Design review: a minibinder against a cyanobacterial histidine kinase domain

The starting design was a 91-residue minibinder against a histidine kinase domain-containing protein from Cyanophyceae. All structures and binding changes described here are a model's predictions, not observations.

Target: MYRLHQSGYCKRTHLICEISGTPYALPPETENILLRIGQEAFTNAIKYARANEIRIDLVYESTLCSLRVKDNGQGFEANDTTLKQGFGLLGMTKRAKRIGGKLSIQSHLGQGTEIIVSVHREMTV

Starting design: MEIKIRIPPPGVDKIEVELDDKNGKLIVTELIVDDEETKEEIKKAVKFIWDLIPDPIKELFGKDPVLEQSISRDPEEDIRDIYIKVTPKKQ

Backbone model:
């Protein structure tokens, strides 16, 4: 349990959240999967990044909704397939694909980690 | 912790929120918008952000955290920024 092993980390971490654009409905399964991806990305930042800032951005554009989780922590080399699997990144990518979305990961040592998942507003029905 | 909501015109005239201690939920208690179609979706977006935060982080705010809310308007661009700041009541 990361809380028990990271005493004091939450008092020093600034959490900044932003919702921008005009919110609109997405299919319930899409909203749920976005939530699960966001929760996992945020948990990784808390457990591993040792960041002093975590930013969450939920952006509604006319046809695209994006969720961004960014920290300014220690980062990792994004081309390391073993680390990607260890952070659950493959699972997040599969979840994004199941809802027709795309997942982007940017991370470098010393530069923090940024995860963006984007989905289209709706399918033509 | 700070939640910023930036909604372009027609936007939001007023929003008030409360924290439901029993369920740890952030509840929108008043919302005045020009576009009623977006009213429920704004509530859902606020709830989504709150639900994204893990329980151990929410526990750092304690019981009855201080909620501060404000609206900043830019009349030239007709942009409305809503700020919700959540801080612990006792250090």
């Amino acid at each position: 349990m990361y809380r028990l092993h990271q005493s004091g980390y939450c008092k020093r971490t600034h959490l900044i959240c932003e919702i921008s654009g005009t919110p609109y409905a997405l299919p319930p399964e899409t909203e749920n999967i976005l939530l699960r991806i966001g929760q996992e990305a945020f948990t990784n930042a808390i457990k591993y990044a040792r960041a002093n800032e975590i930013r969450i951005d939920l952006v509604y554009e006319s046809t695209l909704c994006s969720l961004r989780v960014k920290d300014n922590g220690q980062g990792f080399e994004a081309n390391d397939t073993t680390l990607k699997q260890g952070f659950g990144l493959l699972g997040m990518t599969k979840r994004a694909k199941r809802i027709g979305g795309k997942l982007s990961i940017q991370s470098h040592l010393g530069q923090g980690t940024e995860i963006i998942v984007s989905v289209h507003r709706e399918m033509t029905v | 912790m700070e939640i910023k909501i930036r909604i372009p015109p027609p936007g939001v005239d007023k929003i008030e929120v409360e924290l439901d201690d029993k369920n740890g939920k952030l509840i929108v208690t008043e919302l005045i918008v020009d576009d009623e179609e977006t009213k429920e979706e704004i509530k859902k977006a606020v709830k989504f952000i709150w639900d994204l935060i893990p329980d151990p982080i929410k526990e750092l705010f304690g019981k009855d955290p201080v909620l501060e809310q404000s609206i900043s308007r830019d009349p030239e661009e007709d942009i409305r920024d809503i700020y919700i700041k959540v801080t612990p009541k006792k250090q």

The binder's first strand paired with the target strand running through L15, C17 and I19. Its first helix lay across the adjoining hydrophobic surface, with A45 against target I19, P23 and Y60, F48 against target L34, L35, L58 and L67, and L52 against target L35, G38 and I56. Binder K44 formed a salt bridge with target E31, and the second helix reached target C10, F42 and I46. Mutations, all in the binder, were made on the running best, initially this design, and judged against it.

Candidate 1. M1W/E2L reduced predicted binding. The tryptophan kept the methionine's contact with target L15 and added T13 and I46. L2 packed against target H14 but lacked the backbone hydrogen bond that E2 had made to target C17. Extra hydrophobic contact at the terminus may not have compensated for altered strand pairing.

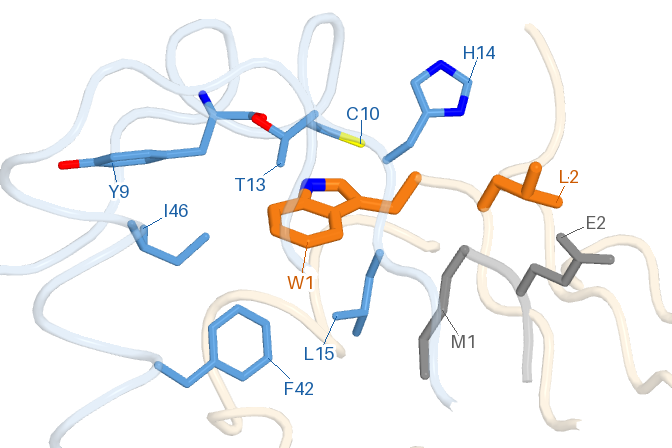
M1W/E2L near target T13, H14, L15 and I46, with the old binder laid onto the new pose, old side chains in gray, new ones in orange and target residues in blue. The close-ups each come from a single predicted structure, whose polar contacts are dashed; only those that persist from model to model count as bonds in the text.

Candidate 2. L52K/P54K was disfavored by the calculation. K52 still reached target L35 and G38 but lost I56, and K54 gave up the proline's contact with target F42. The pose moved and the strand pairing changed. A charge in the leucine's hydrophobic site was probably costly, although either lysine could have contributed.

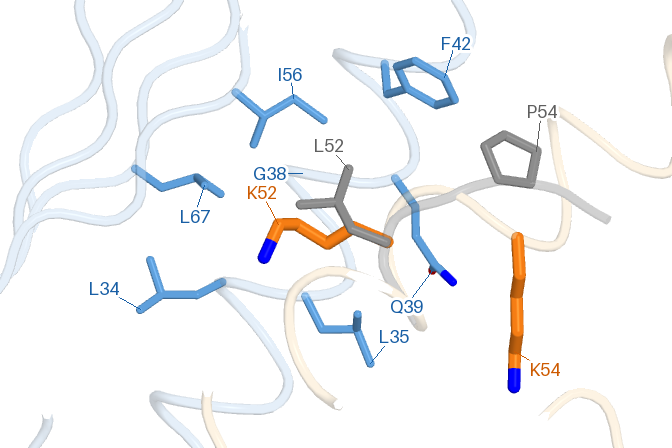
L52K/P54K with target L35, G38, Q39, F42, I56 and L67.

Candidate 3. E41D/I53A was predicted to be neutral, and the running best stood. The shorter D41 kept target P23 and Y24, lost A25 and no longer sat close to the like-charged target E31. A53 left target L15 and only grazed F42, while binder I57 picked up L15. Gains and losses may have canceled.

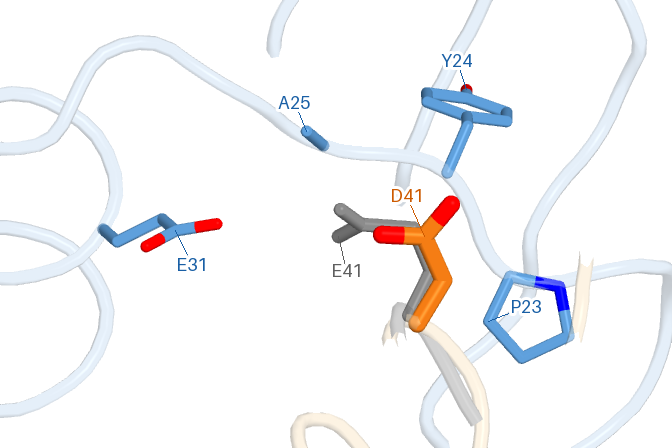
E41D with target P23, Y24, A25 and E31.

Candidate 4. P8V/V46I came out ahead in the prediction and became the running best. P8 had rested on target G21, whereas V8 packed against target E18 and S20 and hydrogen-bonded to the I19 backbone. Valine suits a strand and has the backbone NH that proline lacks, which plausibly helped the pairing settle into a shifted register. Binder I46 also packed against target I19, which V46 had only brushed, so either mutation could have helped.

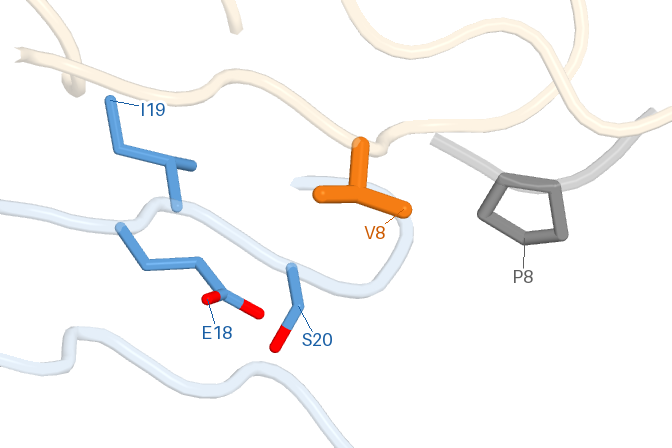
P8V with target E18, I19 and S20, the old binder laid onto the new pose.

Candidate 5. A45R/I53V strongly underperformed in silico. R45 kept the alanine's neighbors, reached target L58, and gained a salt bridge to target E31 and a hydrogen bond to Y60. However, V53 lost target L15, binder I49 lost target L58, and binder L52 lost target F42. The arginine may have been too bulky for the helix to sit closely, despite its new polar bonds.

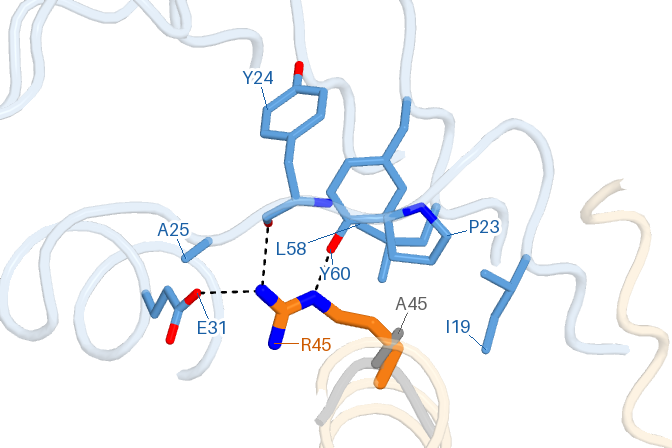
A45R with target I19, P23, E31, L58 and Y60.

Candidate 6. F48T/I49L/I57W was predicted to be deleterious. The phenylalanine had nestled among target L34, L35, L58 and L67, while the small, polar threonine scarcely reached L35. L49 traded target L58 for I56, and W57 added target L15 and F42. Emptying the leucine-lined pocket was the likeliest cause.

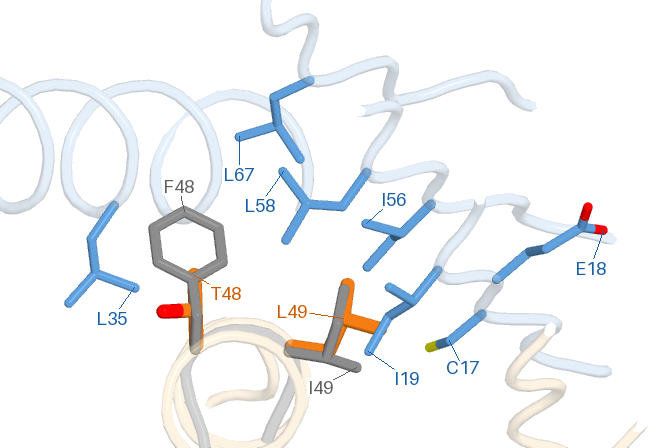
F48T/I49L with target C17, I19, L35, I56, L58 and L67.

Candidate 7. E41K/F61L improved predicted binding and was carried forward. K41 kept target P23 and Y24, lost A25, and removed a negative charge from beside target E31. Relief of that repulsion was a plausible contributor, though K41 formed no salt bridge and the shorter aspartate had brought no net gain in candidate 3. Binder position 61 had no stable target contact with either side chain, so any effect there was probably indirect.

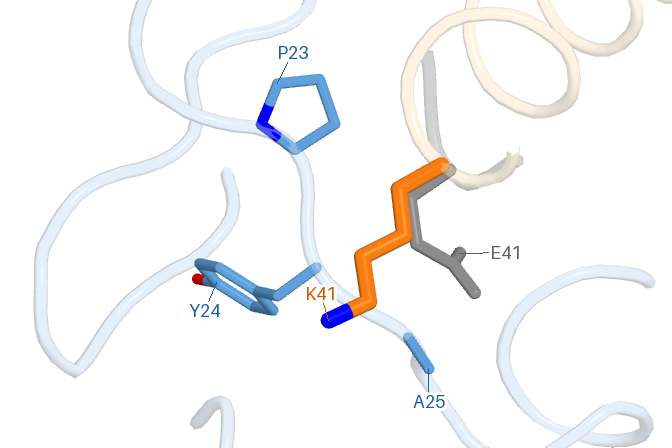
E41K with target P23, Y24 and A25.

Candidate 8. P10A/I42V/A45T came out behind in the prediction. A10 lost the proline's faint contact with target G21 and T22, and V42 no longer reached target P23. T45 hydrogen-bonded to target Y60, but binder F48 lost target L67. As with arginine, a larger residue at 45 may have unseated the helix, though the thinner packing at 10 and 42 could also explain the result.

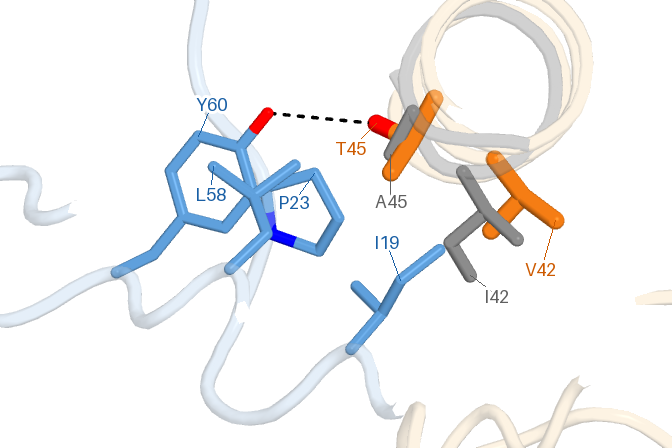
I42V/A45T with target I19, P23, L58 and Y60.

Candidate 9. E2P/F48H/I53M/Q91N was heavily disfavored by the calculation. No reliable pose emerged, so only the old contacts offered clues. E2 had paired with the backbone of target T13 and L15, which proline cannot fully do, and histidine was a polar substitute for F48 among the target's leucines. Binder I53 had touched target L15, while Q91 had no lasting contact.

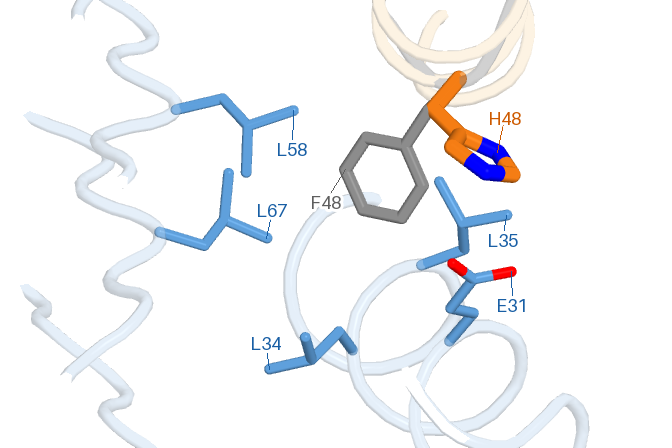
F48H with target L34, L35, L58 and L67.

Candidate 10. With A45Q/L52P, predicted binding was greatly reduced. The model could not place this binder with confidence. Glutamine presumably crowded the site between target I19, P23 and Y60. Proline could have distorted the helix while removing the leucine that had packed against target G38, F42, I56 and L67.

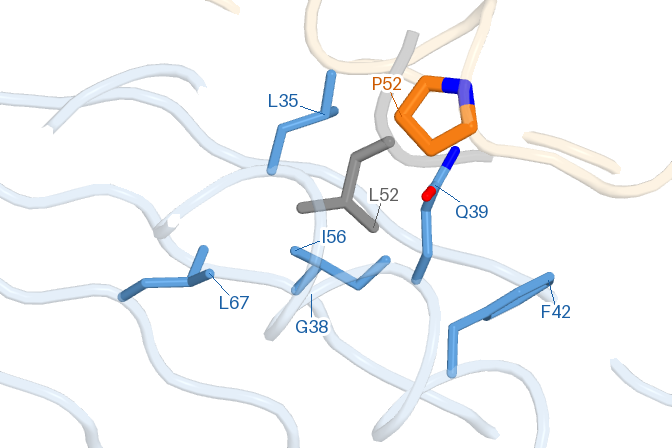
L52P with target G38, F42, I56 and L67.

Candidate 11. I3L/V8I/P10I/I46L fell far behind in the prediction. L3 moved from target L15 to C17, and I8 bonded to target T22 instead of pairing with I19. Binder K4 also lost its backbone bond to target L15. I10 made no lasting contact, while L46 packed against target I19. These chemically modest mutations seem together to have pulled the strand out of register.

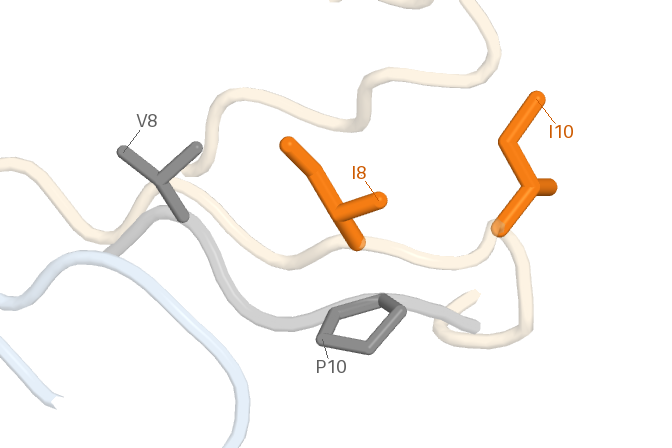
V8I/P10I, with the old binder laid onto the new pose and no target residue near enough to be drawn.

Candidate 12. I3M/K41Y underperformed in silico. M3 kept target L15, and Y41 added target A25 to P23 and Y24, but binder E2 lost its hydrogen bond to target H14. Giving up a strand-favoring isoleucine, or the positive charge near target E31, may have outweighed the added packing.

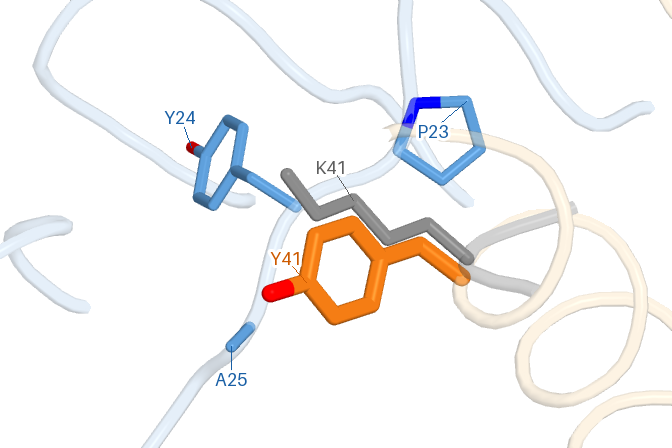
K41Y with target P23, Y24 and A25.

Candidate 13. M1R/I3M/V8L was predicted to be strongly deleterious. R1 skimmed target Y9 and K11 instead of T13, M3 kept target L15, and L8 kept target E18 and I19 while adding S20. Binder R6 came close to the like-charged target R55, and binder E2 again lost its bond to target H14. These small changes did not fully explain so large a drop.

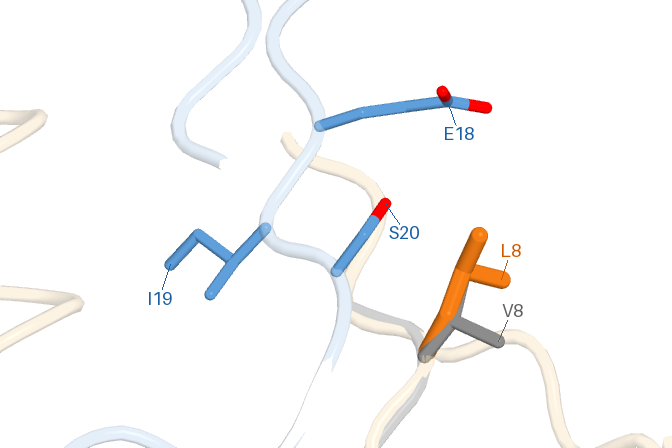
V8L with target E18, I19 and S20.

Candidate 14. K4Y/I5L left predicted binding essentially unchanged and was not kept. Y4 preserved the backbone bonds to target L15 and C17 and added packing against I16, while L5 still touched target C17. Position 4 appeared to contribute mainly through its backbone, leaving some freedom in the side chain.

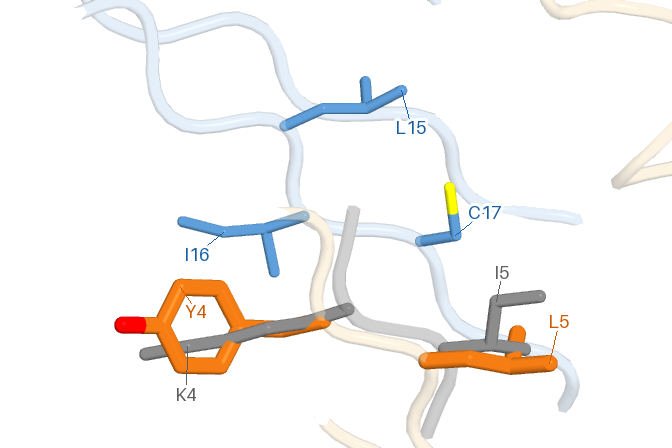
K4Y/I5L with target L15, I16 and C17.

Candidate 15. K4D/P9V/T38L was favored by the calculation and became the running best. D4 kept the backbone pairing and took over from binder E2 in hydrogen-bonding to target H14, a natural partner for a carboxylate. V9 packed against target P23, whereas the proline had only grazed G21, and L38 lightly touched target P23 as well as T22. The gain could have come from either end of the strand or from L38.

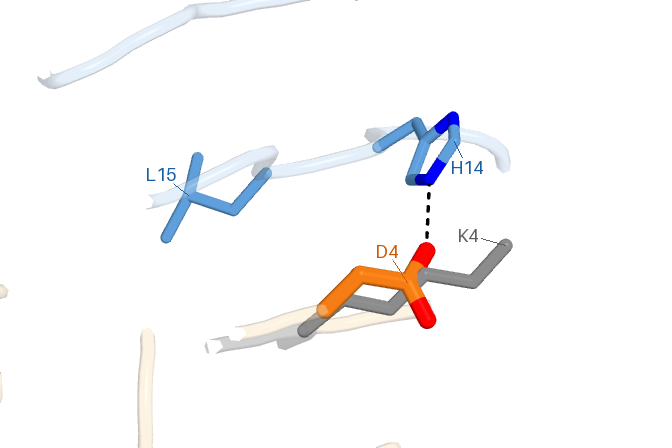
K4D with target H14 and L15.

Candidate 16. P56Q/L60K/E77K/R80N outperformed the running best in silico and replaced it. Binder P56 and L60 had packed against target Y9; their polar replacements did not, and binder I57 lost Y9 too. Positions 77 and 80 had no stable target contact before or after. The contacts did not explain the gain, but they suggested that packing against target Y9 was dispensable.

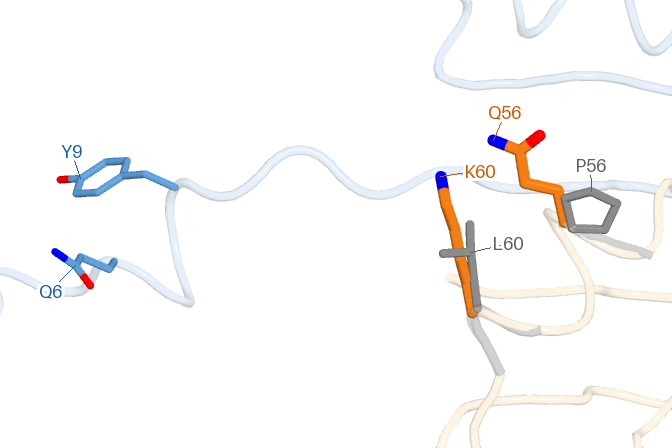
P56Q/L60K with target Q6 and Y9.

Candidate 17. M1P/L52R sharply reduced predicted binding. P1 only brushed target K11 and T13, where the methionine had packed against T13. R52 touched target L35 alone, giving up the leucine's contacts with G38, F42, I56 and L67, and binder I49 lost target L58. Together with the lysine and proline variants, this suggested that position 52 needed a hydrophobic, helix-compatible residue.

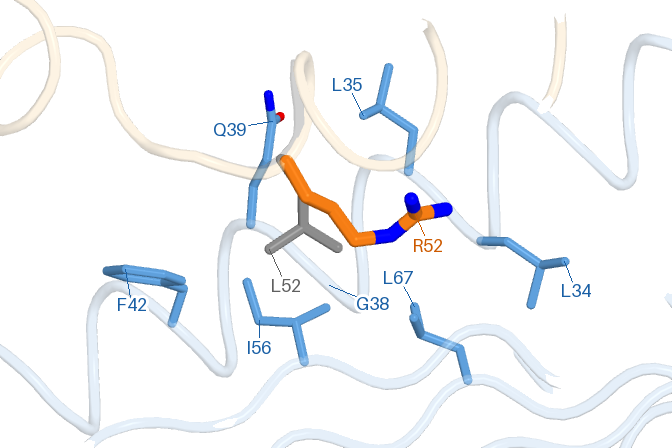
L52R with target L35, G38, F42, I56 and L67.

Candidate 16 was the overall best, combining the mutations of candidates 4, 7, 15 and 16. It had a confidently modelled interface and came out far ahead of the start in the prediction.

Final design: MEIDIRIVVPGVDKIEVELDDKNGKLIVTELIVDDEELKEKIKKAIKFIWDLIPDQIKEKLGKDPVLEQSISRDPEKDINDIYIKVTPKKQ

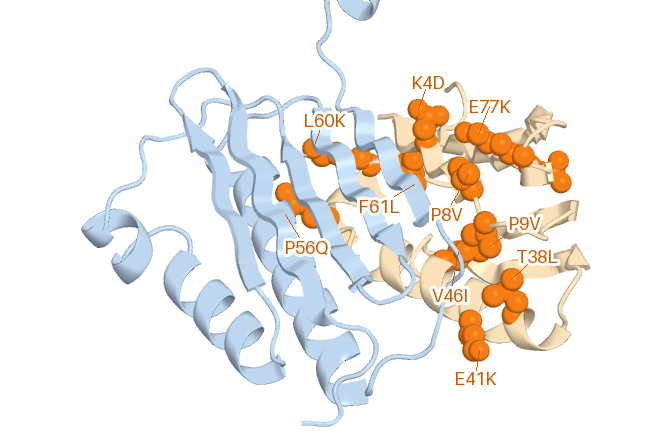
The final complex, with the target in pale blue, the binder in pale orange and side chains that differ from the start as orange spheres.

For this target, the predictions favored an extended edge strand beside a closely seated hydrophobic helix, although mutations always came in groups and individual preferences remain inferences. Binder positions 2, 4, 6 and 8 paired with the target backbone from T13 to G21. The favored strand had no proline at 2 or 8, isoleucine at 3, valine at 8 and 9, and polar partners for the target's side chains: binder E2 for R12, D4 for H14 and R6 for E18.

On the helix, the calculation favored a small alanine at 45 against target I19 and Y60, phenylalanine at 48 in the leucine-lined pocket, and leucine at 52 against target G38, F42, I56 and L67. Isoleucines at binder 42, 46 and 49 accompanied them, with lysines at 41 and 44 on the side facing target E31. The predictions argued against enlarging 45, putting polar residues at 48, or placing a charge or proline at 52, and extra contacts alone did not guarantee better predicted binding.